The target is a TIM barrel protein from Alphaproteobacteria, possibly a single domain of it: MWRMVPSASPLDEKMSRRLTLSRQQMGAYATRLAAFDARLRRHYGIRLAYHHHLMMVAETFQEICQLFDALSTEVGLLLDTGHAMAAGFDYRRLIDRYDTRICHIHLKDVRPAILERVRGQDLSFNAAVRAGMFTVPGDGCIDFGPVASFVLQSGYQAG

The starting binder is a nanobody: QVQLVESGGGLVQAGGSLRLSCAASGAILFLAGMTWFRQAPGKEREFVAAVDELLDLTTYLPSVKGRFTISRDNAKNTVYLQMSSLKPEDTAVYYCGGTSNIFGLNYYNPDYWGQGTQVTVSS

Predicted starting complex, target first:
Amino acid sequence: MWRMVPSASPLDEKMSRRLTLSRQQMGAYATRLAAFDARLRRHYGIRLAYHHHLMMVAETFQEICQLFDALSTEVGLLLDTGHAMAAGFDYRRLIDRYDTRICHIHLKDVRPAILERVRGQDLSFNAAVRAGMFTVPGDGCIDFGPVASFVLQSGYQAG
Amino acid sequence: QVQLVESGGGLVQAGGSLRLSCAASGAILFLAGMTWFRQAPGKEREFVAAVDELLDLTTYLPSVKGRFTISRDNAKNTVYLQMSSLKPEDTAVYYCGGTSNIFGLNYYNPDYWGQGTQVTVSS
């Protein structure tokens, strides 16, 4: 069983202290998340796009796979280029595995020198943002060619 | 468009009990978590307890664990804070917060806040 840090925001906590879910806990979370999506769809006519994110339930590629492999196909994936880079994986892996599940895209770039400092100093997520780890496309190190090709080939329609 | 209204505060002697309520209205089905905070005069607002639907989790400030119990009545869209063994240091304005954050553990930063209810514990 895992516990939150009770007196601090998780986003103000050192990123190394992130709590993680077991496989069983992730499965239970996926079930409840699918039910939450169904509730929103039924009552408000909207559908969830899950945003993978540092310091959240699904941060790493493995965690995203654990979640989405257990999750109802009604819940979409929001692909975030910046969070993929910051979590240490190539966002192309999400395109390769979940192309038909991707329903939204966030284009964030990452400044590599700041990311290296964030990791070396074990900063919090909020401190990393204040330090400028994320930036606009073109100001960092991410190759946006693959996501541009995905958008053109898939017929993706930005909402 | 979520409104939160706290009630149940008041004056109580040390050792006594109170139950606070937080009634939610509006687009409440966006809420995935409900949190109690408190703020004593001259102090920063402090997390007290939270209930998270998606993680199926309750969490407590260490100094209130075992004395306070958070619970949720989904039929009434109301969250309760049952406070017992109250101490003068529990004196504060208690605020209810609601979060639509479904990604994890960020119920420390509610999207919605109530107006607060005063709890005063006399010796």

The site centres on a helical face of the target, where Tyr29, Leu33, Phe36, Leu40 and Tyr44 form a largely hydrophobic strip flanked by Arg32 and Arg39. The binder's CDR1 lies at the Tyr44 end and CDR2 at the Tyr29 end, while CDR3 reaches toward target Leu48 and Val57. Numbering is sequential along each chain and follows no antibody scheme. All structures here are computed, and every change in binding reflects a prediction about the variant's interface rather than a measurement.

## Trial 1: D56E

D56E ranks far lower than the starting design, which remains the baseline. In CDR2, Asp56 rests against target Arg32. Glutamate keeps the negative charge and adds just one methylene, yet the variant cannot be placed reliably on the target. Charge alone is apparently not enough, and aspartate's shorter reach or its effect on loop shape may matter.

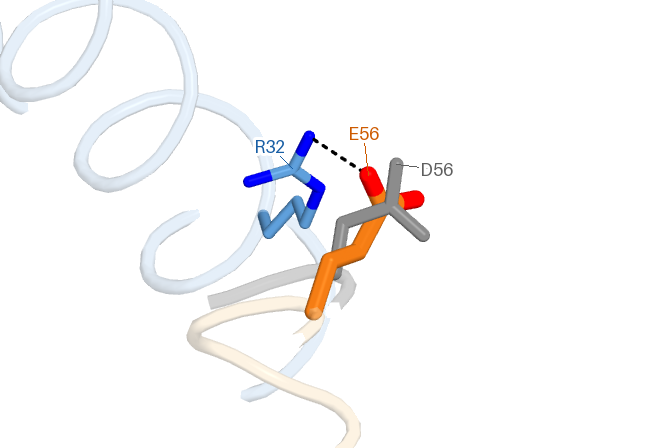
D56E beside target Arg32, with the old side chain in gray, the new one in orange and the target in blue. Throughout, dashed lines are the polar contacts of just the one model drawn; a bond that most other predictions lack is treated as absent in the text.

## Trial 2: Y107D

With Y107D, predicted affinity is lower. Neither residue makes a stable target contact from this CDR3 position, so the effect is probably indirect. The binder shifts: its Ile102 loses a backbone hydrogen bond to target Tyr29 and packing against Leu33, and its Phe103 leaves target Tyr50. Tyr107 stays.

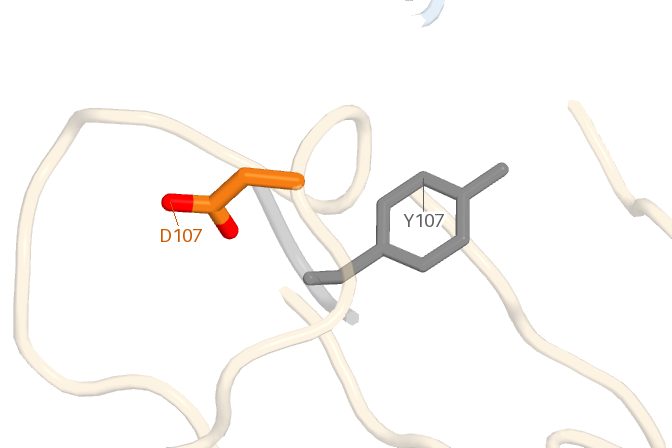
Y107D, with the earlier binder superimposed on the variant and no target residue near enough to draw.

## Trial 3: F30S and Y108L

The pair F30S and Y108L ranks far lower and is dropped. In CDR1, Phe30 lies against target Leu40, Tyr44 and Ile46, whereas serine only grazes Phe36 and Leu40. Its neighbours Leu31 and Ala32 also lose their contacts with target Arg39 and Phe36. In CDR3, Leu108 packs against target Ala8 and Ser9, on a loop that tyrosine only brushed. Lost hydrophobic packing in CDR1 looks the likelier cause, although the substitutions are not tested separately.

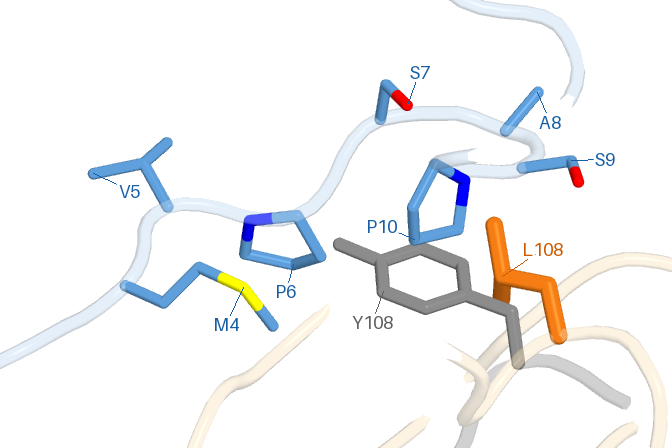
Y108L alongside the target segment from Met4 to Pro10.

## Trial 4: A32F and F103K

Combining A32F with F103K lowers predicted affinity, and neither is kept. Phe32 in CDR1 retains alanine's contact with target Phe36 and also reaches Trp2 and Met4. In CDR3, however, Phe103 had packed against target Tyr50, His51 and Met56 and shared a backbone hydrogen bond with Val57, while lysine merely skims Val5. The binder moves, and CDR1 loses both backbone hydrogen bonds to target Arg39. Either the added bulk or the lost aromatic ring could be responsible.

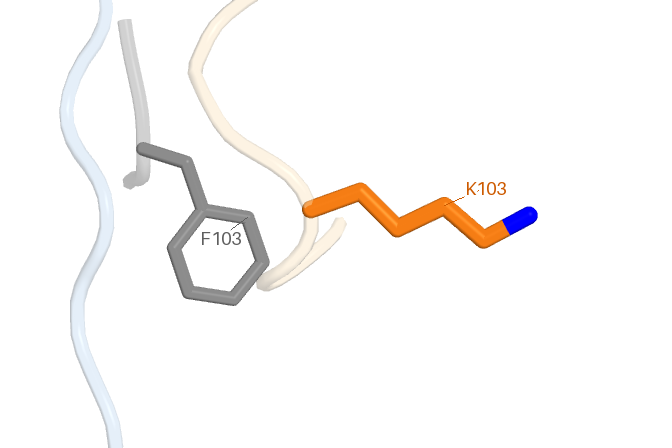
F103K, with the earlier binder overlaid on the variant and no target residue within drawing range.

## Trial 5: T59R

T59R ranks lower, so the baseline is unchanged. Thr59 in CDR2 has no persistent target contact, and the long, positive arginine only just reaches target Leu19. As the pose shifts, binder Phe30 picks up target Trp2 and binder Asn101 picks up target Met4. These gains do not explain the decline.

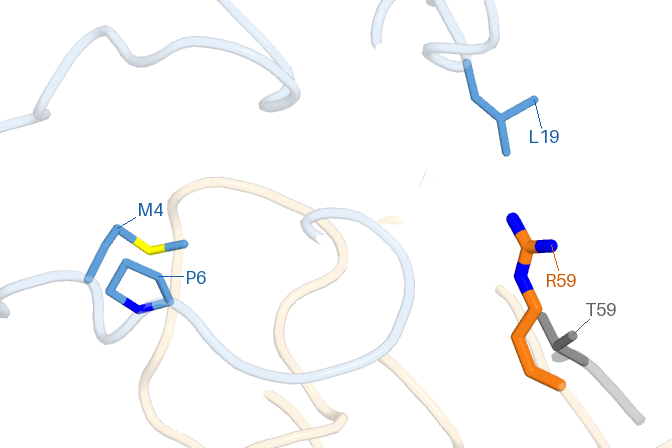
T59R with target Met4, Pro6 and Leu19.

## Trial 6: L54K and N101Y

Predicted affinity is far lower for L54K with N101Y, and both are discarded. Leu54 in CDR2 nestles among target Tyr29, Arg32, Leu33 and Phe36, with a backbone hydrogen bond to Arg32, while Asn101 in CDR3 has no regular partner. The variant finds no dependable pose. Putting a positive charge into a hydrophobic patch beside an arginine is a plausible cause, but the new tyrosine may contribute.

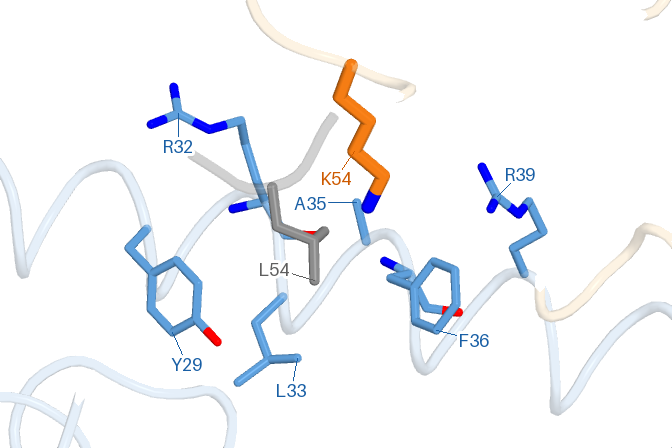
L54K overlaid on the baseline pose, near target Tyr29, Arg32, Leu33 and Phe36.

## Trial 7: F30I

F30I ranks higher and becomes the baseline. Isoleucine keeps the contacts with target Leu40 and Tyr44 and gives up Ile46, while binder Ala27 now settles against target Tyr44. A smaller side chain that is still hydrophobic may let CDR1 sit more snugly on the end of the helix.

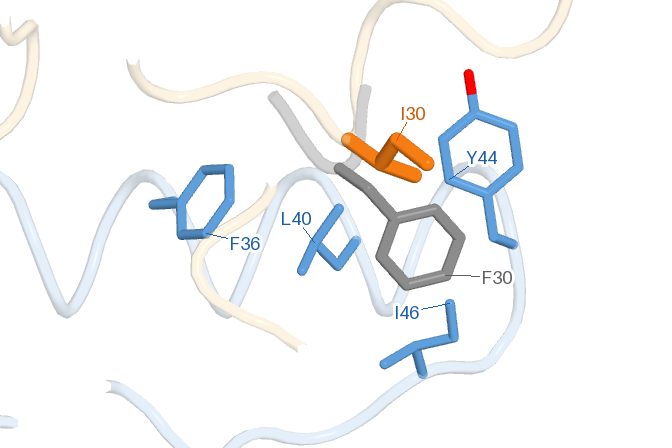
F30I among target Phe36, Leu40, Tyr44 and Ile46.

## Trial 8: D56P

D56P ranks far below the new baseline, in which binder Asp56 both packs against target Arg32 and forms a salt bridge with it. Proline removes the charge and constrains the backbone, and no well-defined complex emerges. Since glutamate also fares badly, the position seems to need aspartate's particular geometry, perhaps together with its charge. Asp56 is retained.

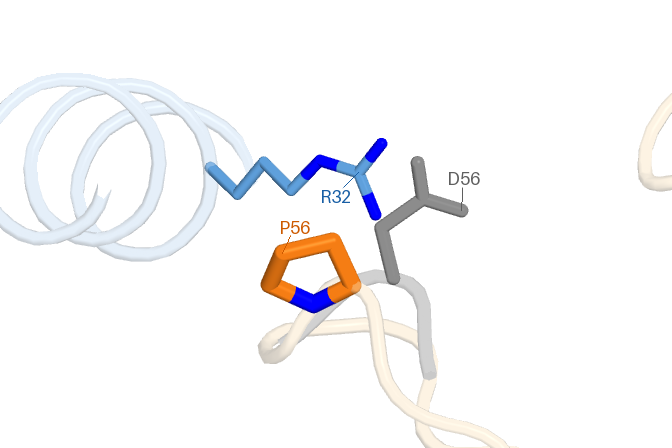
D56P next to target Arg32.

## Trial 9: L54Y

L54Y gives far lower predicted affinity and is set aside. Leucine's fit among target Tyr29, Arg32, Leu33 and Phe36 gives way to an uncertain placement of the whole binder. This time the substitution stands alone, so position 54 is itself sensitive. The space probably suits a compact aliphatic group better than a long ring with a polar tip.

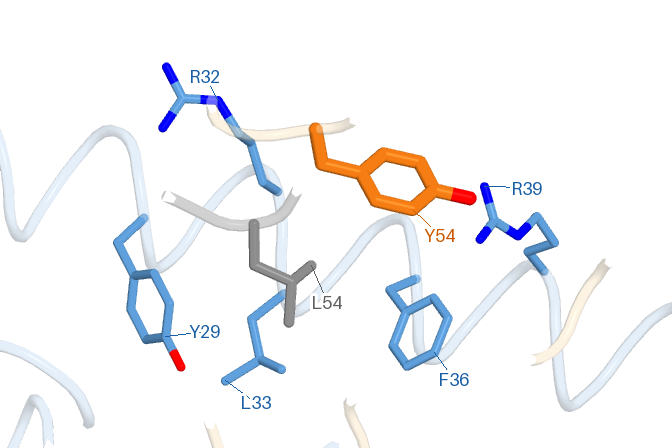
L54Y superimposed on the baseline pose, with target Tyr29, Arg32, Leu33, Phe36 and Arg39.

## Trial 10: L29Q

The L29Q variant ranks far lower. Leu29 in CDR1 lies against target Arg39, His43 and Tyr44 and makes backbone hydrogen bonds to Arg39 and Tyr44. Glutamine could in principle offer the same backbone bonds, but it yields no convincing pose. This suggests that the nonpolar side chain holds the backbone in position, and leucine stays.

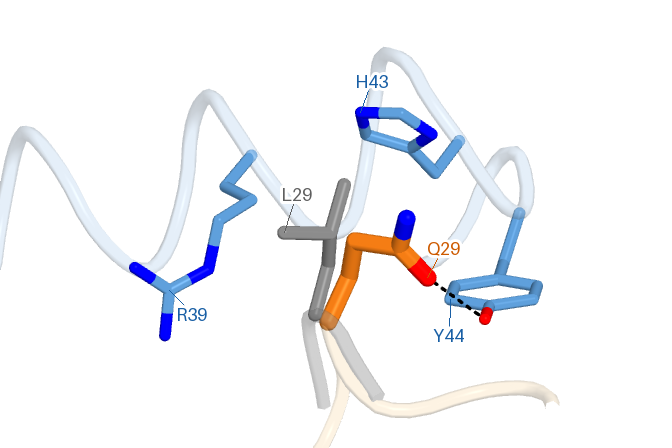
L29Q with target Arg39, His43 and Tyr44.

## Trial 11: L55S

With L55S, predicted affinity is much lower, and the baseline stands. Leu55 in CDR2 spans target Ala8, Leu21 and Tyr29, linking the helix to nearby loops. Serine is probably too short and polar to fill that space, and the binder no longer has a settled position.

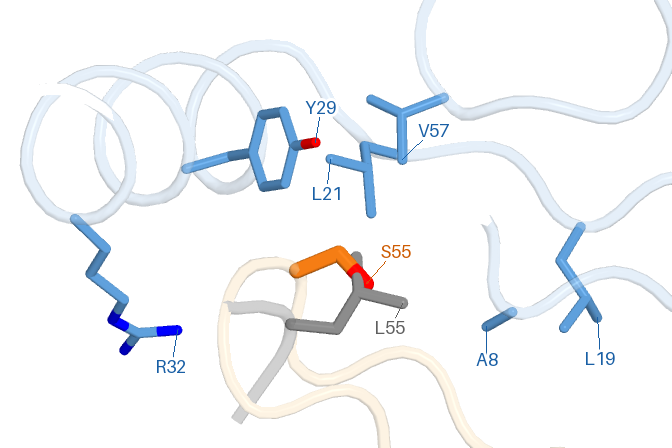
L55S amid target Ala8, Leu19, Leu21, Tyr29, Arg32 and Val57.

## Trial 12: I30F and Y108D

Together, I30F and Y108D rank lower and are not carried forward. Restoring binder Phe30 recovers the contact with target Ile46, but the pose shifts and binder Ala27 leaves target Tyr44. Binder Tyr108 had rested on target Pro10, whereas aspartate sits near the like charge of target Asp12. Repulsion may add a penalty, though trial 7 shows that the reversion alone is unfavorable.

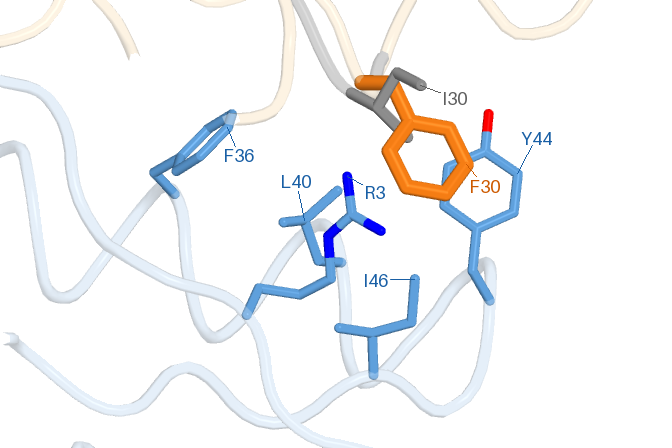
I30F with target Arg3, Phe36, Leu40, Tyr44 and Ile46.

## Trial 13: I30N and L54D

I30N with L54D ranks far lower, so both are rejected. In a different pose, binder Asn30 loses isoleucine's hold on target Leu40 and Tyr44. Binder Asp54 forms a salt bridge with target Arg32 but lacks leucine's packing along the helix. The new ion pair apparently cannot make up for turning two hydrophobic anchors polar, although their individual costs are unknown.

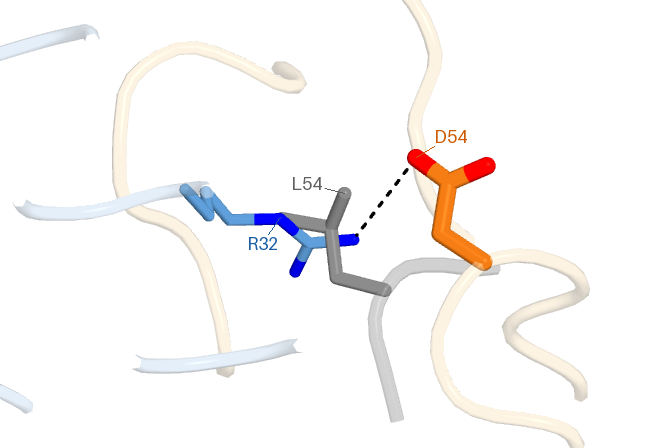
L54D and target Arg32, with the earlier binder superimposed on the variant.

## Trial 14: L55V and G104L

Predicted affinity is far lower when L55V is paired with G104L, and the baseline holds. Binder Leu55 had contacted target Ala8, Leu21 and Tyr29, while Gly104 in CDR3 lightly touched target Pro6. The variant has no trustworthy pose to inspect. Valine may fall short of leucine's partners, or replacing the flexible glycine may crowd or strain CDR3.

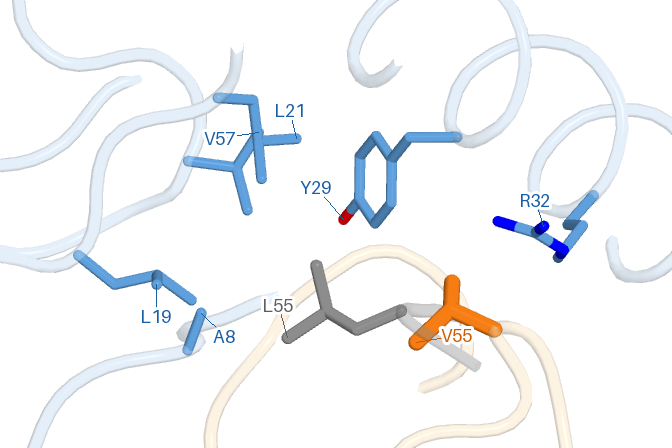
L55V overlaid on the baseline pose, with target residues including Ala8, Leu21 and Tyr29.

## Trial 15: I30L and L105K

I30L with L105K gives higher predicted affinity, and both enter the baseline. Binder Leu30 keeps target Tyr44 but lets go of Leu40. In CDR3, Leu105 had packed against target Leu11, whereas lysine only brushes Val5 and Ser7. The pose shifts, bringing binder Asn101 onto target Met4, and binder Ile102 and Phe103 onto target Trp2. Since both substituted residues lose packing, the benefit may come from this reseating of CDR3, but neither can be credited alone.

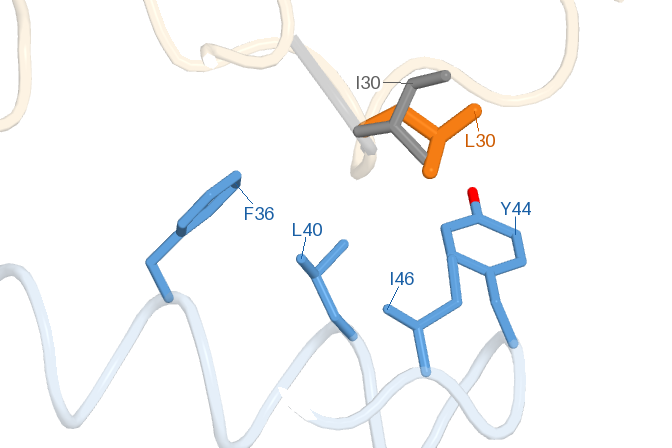
I30L near target Phe36, Leu40, Tyr44 and Ile46.

## Trial 16: L30W and D52T

The variant carrying L30W and D52T ranks far lower and is dropped. Binder Leu30 had leaned on target Tyr44, and Asp52 in CDR2 made only glancing contact with target Ser7. Now no pose is predicted with confidence. An oversized tryptophan would fit the earlier preference for isoleucine over phenylalanine, but losing Asp52 could also disturb CDR2.

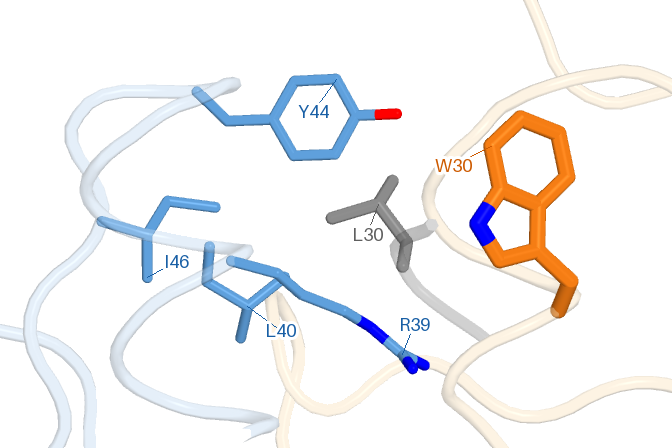
L30W placed on the baseline pose, beside target Arg39, Leu40, Tyr44 and Ile46.

## Trial 17: L29I

L29I ranks lower, so leucine is kept. Isoleucine preserves the packing against target Arg39, His43 and Tyr44 and the backbone hydrogen bond to Arg39. The bond to Tyr44 is lost, however, as is binder Ala27's contact with that residue. Branching closer to the backbone probably nudges CDR1 out of position.

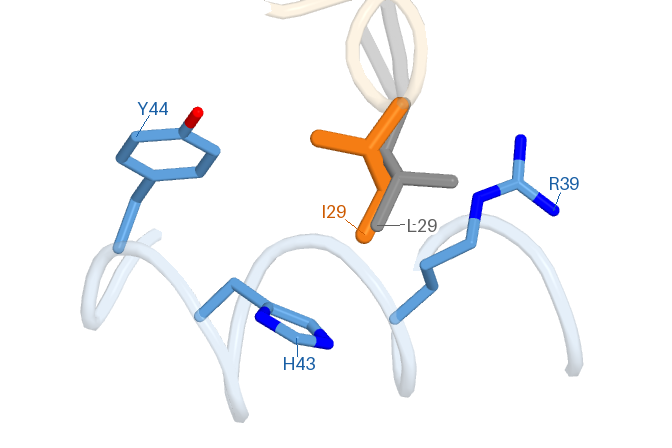
L29I against target Arg39, His43 and Tyr44.

## What this target wants

The best design comes from trial 15. It differs from the start by F30L and L105K and ranks far higher, with a confidently predicted interface.

Its sequence is: QVQLVESGGGLVQAGGSLRLSCAASGAILLLAGMTWFRQAPGKEREFVAAVDELLDLTTYLPSVKGRFTISRDNAKNTVYLQMSSLKPEDTAVYYCGGTSNIFGKNYYNPDYWGQGTQVTVSS

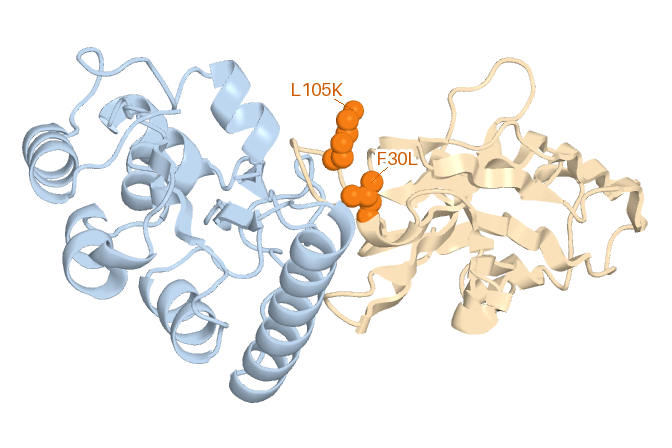
The final complex, with the target in pale blue, the binder in pale orange and the F30L and L105K side chains as orange spheres.

The predictions favor aliphatic side chains along the target's helical face. In CDR1, that means Leu29 against target Arg39, His43 and Tyr44, with its backbone hydrogen bonds intact, and a medium-sized hydrophobic residue, isoleucine or leucine, at position 30. In CDR2, they favor Leu54 between target Tyr29 and Phe36, Leu55 reaching toward target Ala8 and Leu21, and Asp56 paired with target Arg32. In the best design, CDR3 adds hydrophobic Ile102 and Phe103 against target Trp2 and accommodates Lys105 at the rim.

The predictions argue against polar or charged replacements for the hydrophobic anchors, bulky aromatics at binder positions 30 and 54, and even the conservative D56E and L29I. Residues with little direct contact also deserve care, since T59R and Y107D each shift the pose and lower predicted affinity.